# A nanobody against a SpoIIAA-like protein

The target was a SpoIIAA-like protein from *Reichenbachiella*: MSVEIISYKDISIIYTNLSGLAKEEGFEVLQEAVDVISQYPPKSVYSLINVEGIKINSAFIDEIKRVGKSNAPYVKGTAAVGLTSMTKLIARTMIKFTGRKAELFDTVEDAKEWLYLVHMGEK

The starting nanobody, numbered sequentially along its chain, was: QWQLVESGGGLVQAGGSLRLSCTASGRITSSDMFGWYRQTAGNEREWVAFIPFNNILYYADSVKGRFTISRDNAKNTVYLQMNSLKPEDTAVYYCARKERSAGGKKYKTYWGQGTPVTVSS

In silico complex, binder last:
């Protein structure tokens, strides 16, 4: 499954959908996202990741850290959906320690709107 | 394998306009992304404009409102319209094509040889 580009209002959002994927397929899609994002100008990308149904283990956490580091020079904001209450706590700790512009949402629609507000300088 | 040929550079007075062209030897596809970059002696290439495979265009702050990137897939050509040129715009301008490899997993970047632009006062 390839990475998608969504037009939302006047911004592009790079959408990485991992829902329903096996771990190895999810890692391949994450790497495709890294490859696409790295083609963009510095600090120009709004990223949305959907992890619905993914089991959170140490391998997944390590991969998300690696991907986040690779994407950091290009990304202005990252929104995530599909986390459970338990995995939200883990994700918020990771966000806090990295200092990156990232936030968690229950729906893709709320995530898109938040990324637009980041673009507008309101978040 | 792919060749990019830039043209349209030259000498122009401040306040003038130039239109740069970048023609690809192969057929441009909807998955291709293009950028214009510029370089002055002793410095790294600097991004100027970027056109991804959707309709949203990107510009460096120094050129917003003055430069426009566009593409004509039927002519396999990408353009940079440069208006209200300033001496600071003097550089060699390079086109870059970012092509998705067979299998669709990675991008490869191809560069043209560059077209010099000189803006005099």

All structures and binding effects described here came from computation, not measurement.

## CDR3 and the tip of CDR2

Checked in silico, changing lysine 98 to histidine in CDR3 looked like a downgrade. Both side chains lay against target Gln39 and hydrogen-bonded to it, and binder Arg100 even gained contact with target Met1, so the contacts did not explain the loss.

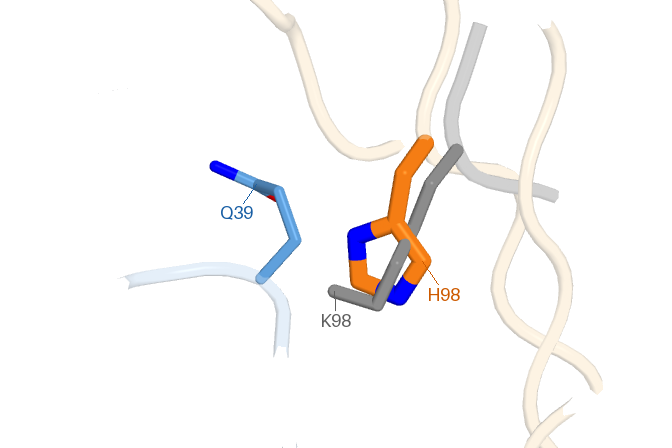
Lysine 98 to histidine beside target Gln39, with the old side chain gray, the new one orange and the target blue. Throughout, dashed lines are the polar contacts of just the one model drawn; only those that persist from model to model count as bonds in the text.

Following the change of phenylalanine 53 to valine in CDR2, the nanobody was predicted to bind more tightly. Either residue rested on Ile5 in a target strand, where the compact, branched valine may have fitted more easily. This variant became the parent sequence.

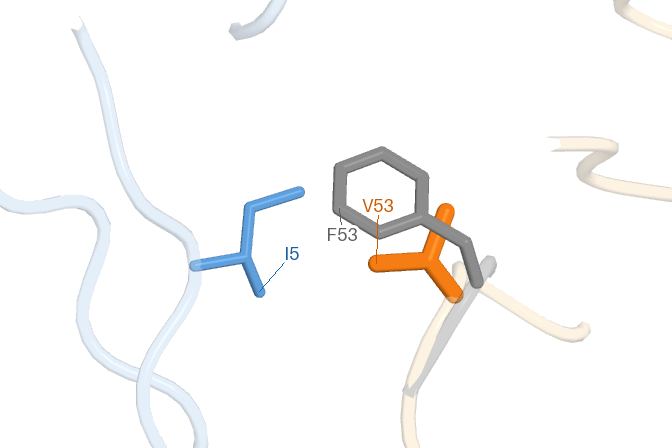
Phenylalanine 53 to valine beside target Ile5.

Under three CDR3 changes, lysine 98 to histidine, lysine 105 to tyrosine and lysine 106 to serine, computed affinity fell steeply. His98 kept the hydrogen bond to target Gln39, and position 105 still only grazed target Glu32 and Asp35. Ser106 scarcely reached target Asp35, against which the lysine had rested. Removing positive charges near an acidic helix may have been costly, although no single change could be blamed.

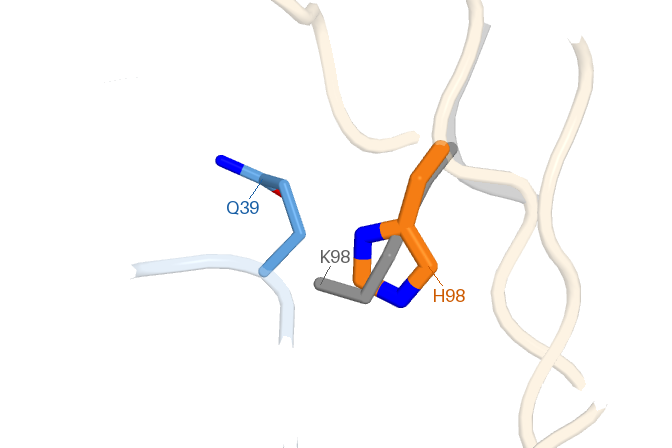
Lysine 98 to histidine in the combined variant, with target Gln39.

Changing tyrosine 107 to serine in CDR3 greatly lowered predicted binding. Tyr107 had made a backbone hydrogen bond to target Asp35 and leaned on target Gln39. Serine touched both but lacked that bond. Although new hydrogen bonds formed elsewhere, binder Lys98 lost its bond to target Gln39, and binder Arg100 its salt bridge to target Glu32. The ring may have braced the loop against the helix.

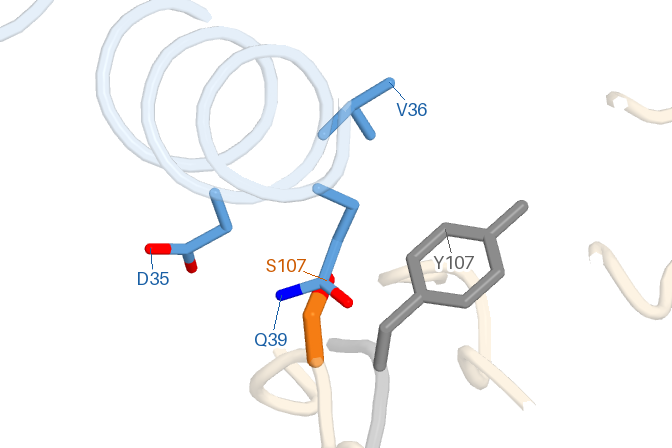
Tyrosine 107 to serine beside target Asp35, Val36 and Gln39.

Together, glutamate 99 to alanine, arginine 100 to tyrosine and glycine 104 to arginine, all in CDR3, were expected to leave the nanobody binding more tightly. Tyr100 replaced the salt bridge to target Glu32 with a hydrogen bond and settled against target Met1. Position 99 had no lasting target contact before or after, and position 104 lost a faint one with Glu32. The loop's more positive charge may have suited the acidic helix, but the contributions were not separated. All three changes were carried forward.

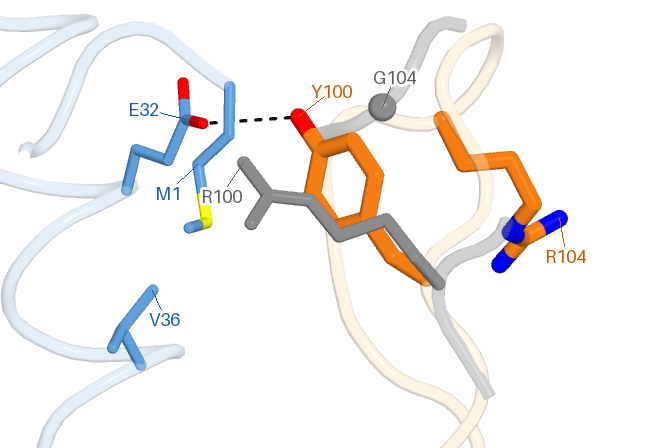
Arginine 100 to tyrosine and glycine 104 to arginine, with target Met1, Glu32 and Val36.

## Along the target's strands and helix

The change of valine 53 to tyrosine hurt modelled binding. Tyrosine kept the contact with target Ile5 and also reached target Met1. As with phenylalanine, a ring seemed less suitable than valine in this setting, despite its longer reach.

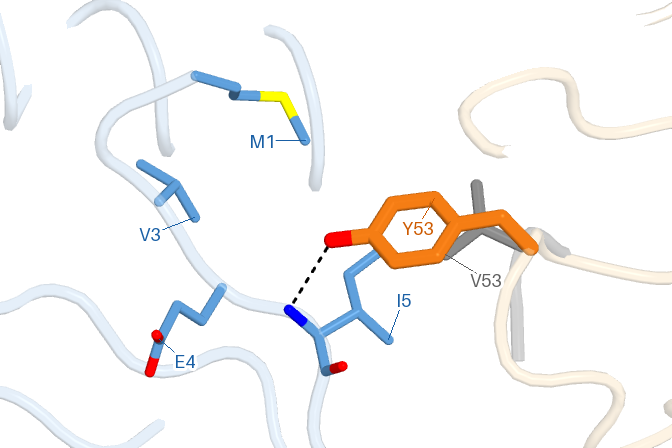
Valine 53 to tyrosine beside target Met1, Val3, Glu4 and Ile5.

Assessed computationally, a variant combining tyrosine 58 to phenylalanine in CDR2 with lysine 106 to leucine and tyrosine 107 to asparagine looked like a severe downgrade. Phe58 preserved the contacts with target Tyr40 and Ser44, while Leu106 let go of target Asp35. Asn107 hydrogen-bonded to target Ser38 and Gln39 but gave up the contact with Val36 and the backbone bond to Asp35. Binder Phe50 and Lys98 also lost interactions with target Gln39. The resemblance to the Ser107 variant suggested, without proving, that the missing ring mattered.

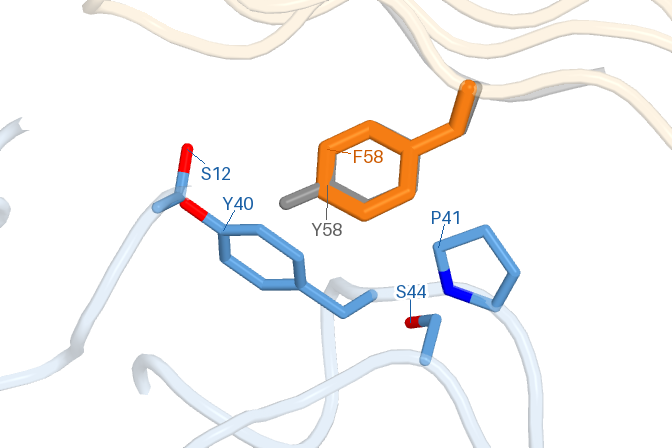
Tyrosine 58 to phenylalanine in the combined variant, with target Ser12, Tyr40, Pro41 and Ser44.

After asparagine 54 to histidine and tyrosine 58 to methionine in CDR2, plus lysine 106 to asparagine, the nanobody was predicted to bind far less tightly. His54 traded hydrogen bonds with target Ser7 and Ser12 for one to the backbone of target Ile5, lying along that strand. Met58 retained target Ser44 but lost Tyr40, and Asn106 made no stable contact. The whole nanobody shifted, and its Tyr107 lost the bond to target Asp35, so the damage could not be assigned to one change.

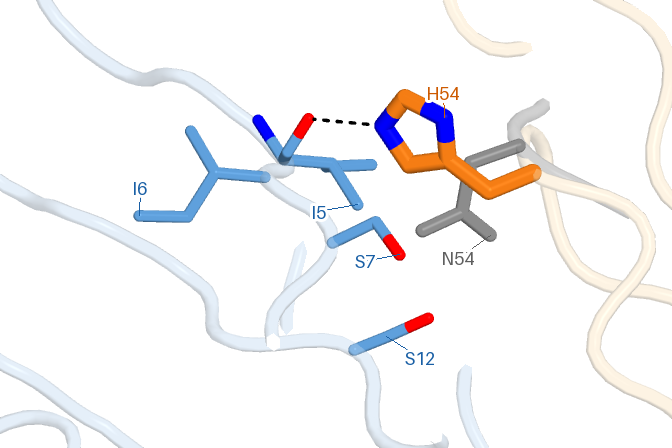
Asparagine 54 to histidine beside target Ile5, Ile6, Ser7 and Ser12.

With methionine 33 changed to tyrosine in CDR1, computed affinity dropped sharply. Methionine had touched target Gln39, and tyrosine touched both Gln39 and Tyr40. The contacts offered no clear cause, though a rigid ring may have fitted poorly where a flexible chain could adapt.

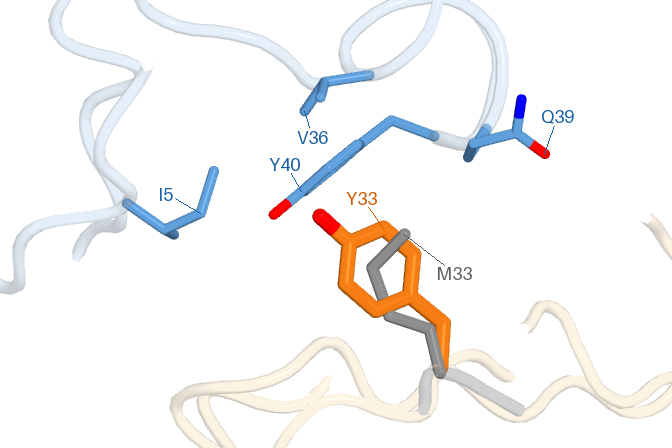
Methionine 33 to tyrosine beside target Ile5, Val36, Gln39 and Tyr40.

Changing lysine 106 to arginine kept predicted binding steady. Both lay against target Asp35, consistent with either long, positive side chain suiting that acidic neighbour. The parent sequence kept lysine.

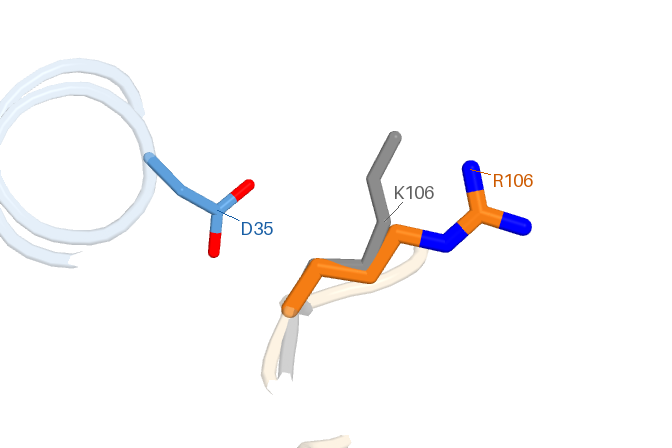
Lysine 106 to arginine beside target Asp35.

## CDR2 around target Ser12 and Tyr40

Changing asparagine 54 to aspartate was expected to leave the nanobody binding about as tightly. The similarly shaped aspartate kept the hydrogen bond to target Ser12, lost the one to Ser7 and met Ile5, apparently an even exchange. Asparagine was retained.

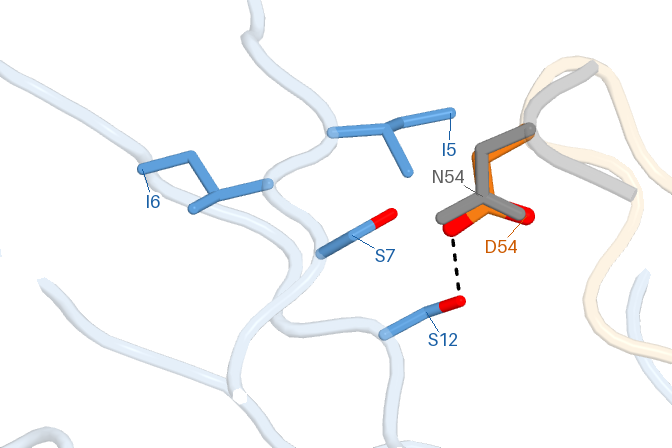
Asparagine 54 to aspartate beside target Ile5, Ile6, Ser7 and Ser12.

The change of phenylalanine 50 to serine in CDR2 badly hurt predicted binding. The ring had covered target Gln39, Tyr40 and Pro41, where the helix ran into a loop. With serine, the nanobody could not be placed reliably on the target, so the new contacts were unknown. A small polar group presumably could not replace that broad nonpolar surface.

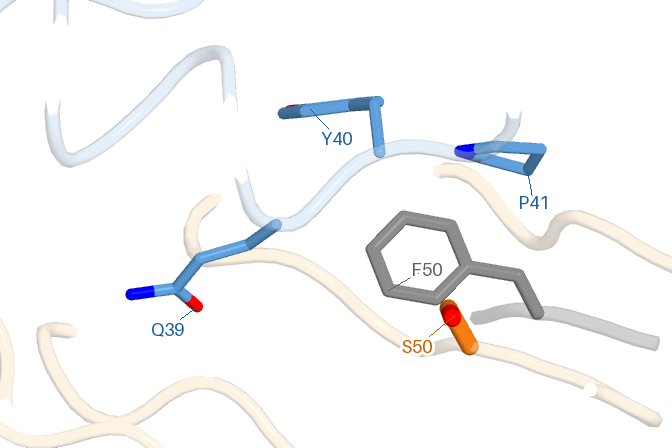
Phenylalanine 50 to serine, with target Gln39, Tyr40 and Pro41.

Examined in silico, proline 52 to aspartate in CDR2 looked like an upgrade. Proline had simply rested against target Tyr40. Aspartate kept that contact and added hydrogen bonds to target Ser12 and Tyr40, whose hydroxyls were natural partners for a carboxylate and probably explained the gain. Nearby, binder Asn54 moved a hydrogen bond from target Ser7 to the backbone of Ile5, and binder Met33 reached target Tyr40. Asp52 entered the parent sequence.

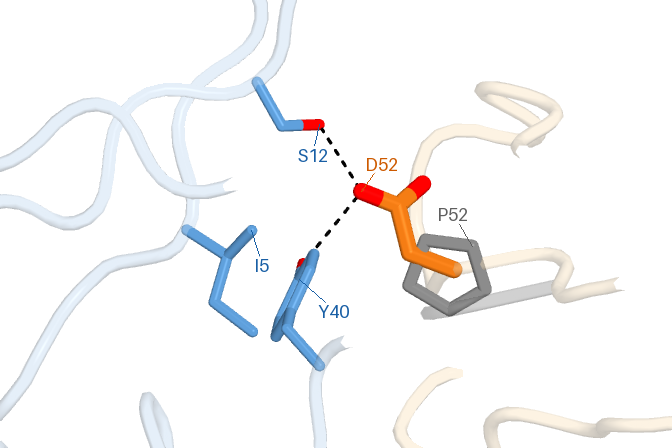
Proline 52 to aspartate beside target Ile5, Ser12 and Tyr40.

## The target's amino terminus and the Pro41 loop

Following valine 53 to tyrosine, now next to Asp52, the nanobody was predicted to bind about as tightly as the parent sequence. Both residues touched only target Ile5. The earlier penalty for tyrosine therefore seemed to depend on its surroundings. Valine stayed.

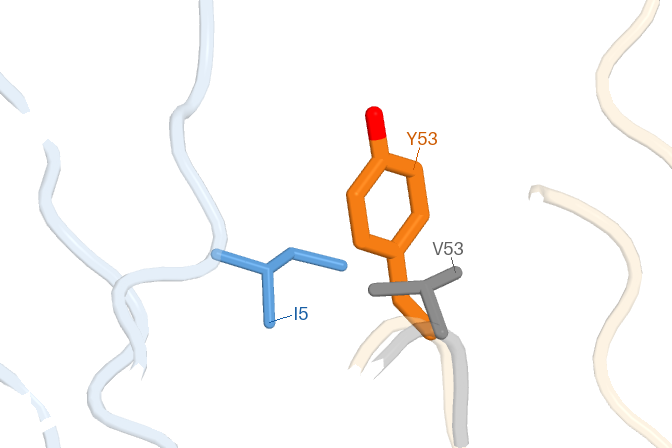
Valine 53 to tyrosine beside target Ile5.

Under the change of tyrosine 100 to lysine, computed affinity held steady. Contact with target Met1 gave way to a salt bridge with target Glu32, suggesting that either interaction could serve. Tyrosine was kept.

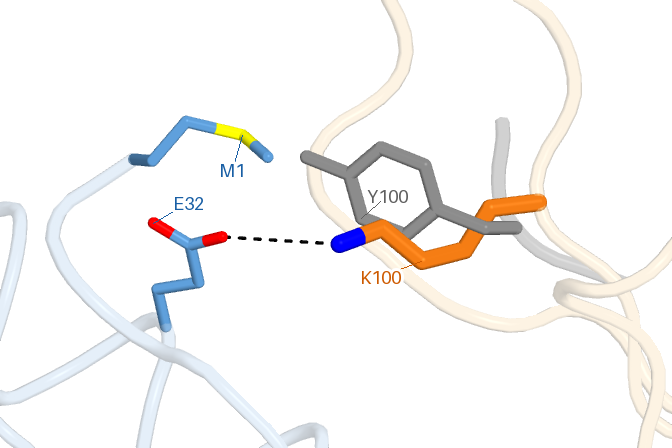
Tyrosine 100 to lysine beside target Met1 and Glu32.

On its own, tyrosine 58 to phenylalanine left modelled binding essentially unchanged. Both rings sat against target Tyr40, Pro41 and Ser44, so the hydroxyl appeared dispensable. This also pointed to the CDR3 changes as the likelier problem in the earlier Phe58 combination. The parent sequence kept Tyr58.

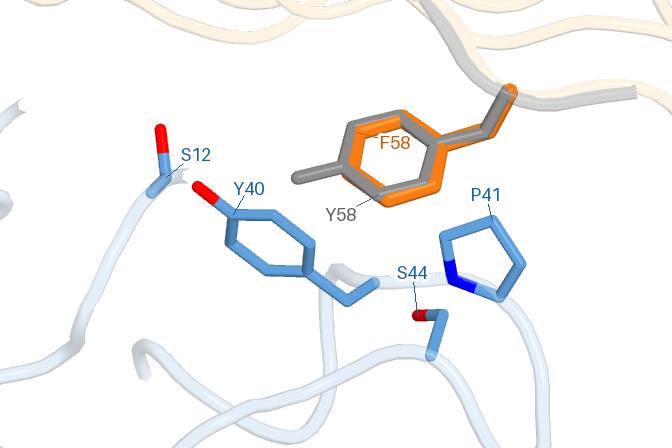
Tyrosine 58 to phenylalanine beside target Ser12, Tyr40, Pro41 and Ser44.

## The interface as a whole

The best design carried Asp52, Val53, Ala99, Tyr100 and Arg104. Its interface was modelled with confidence, and its predicted binding was far better than that of the starting nanobody.

Its sequence was: QWQLVESGGGLVQAGGSLRLSCTASGRITSSDMFGWYRQTAGNEREWVAFIDVNNILYYADSVKGRFTISRDNAKNTVYLQMNSLKPEDTAVYYCARKAYSAGRKKYKTYWGQGTPVTVSS

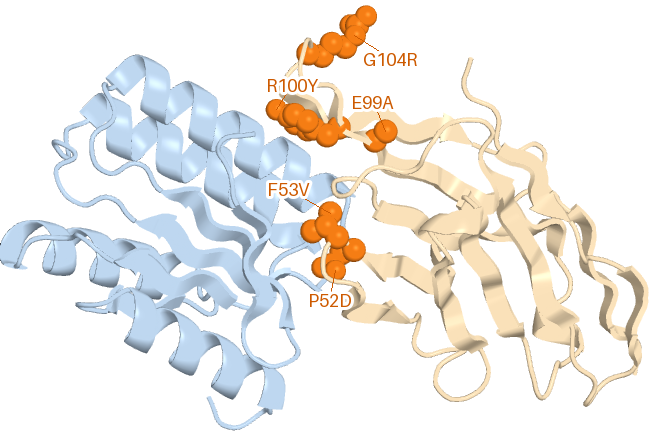
The final complex, with the target pale blue, the nanobody pale orange and side chains that differ from the start as orange spheres.

The predictions favored aromatic side chains around the target's helix end and adjoining loop: binder Phe50 over target Gln39 to Pro41, binder Tyr107 against target Val36 and Gln39, and either tyrosine or phenylalanine at binder position 58. Toward the strands, they favored aspartate at 52 to bond with target Ser12 and Tyr40, valine at 53, and asparagine or aspartate at 54. Along the helix, they favored methionine at 33 and lysine at 98, and accepted lysine or arginine at 106 and tyrosine or lysine at 100.

They disfavored serine at 50 or 107, tyrosine at 33 and histidine at 98, while a ring at 53 was at best neutral. Removing the positive charge at 106 also looked risky, although it was tested only alongside other changes.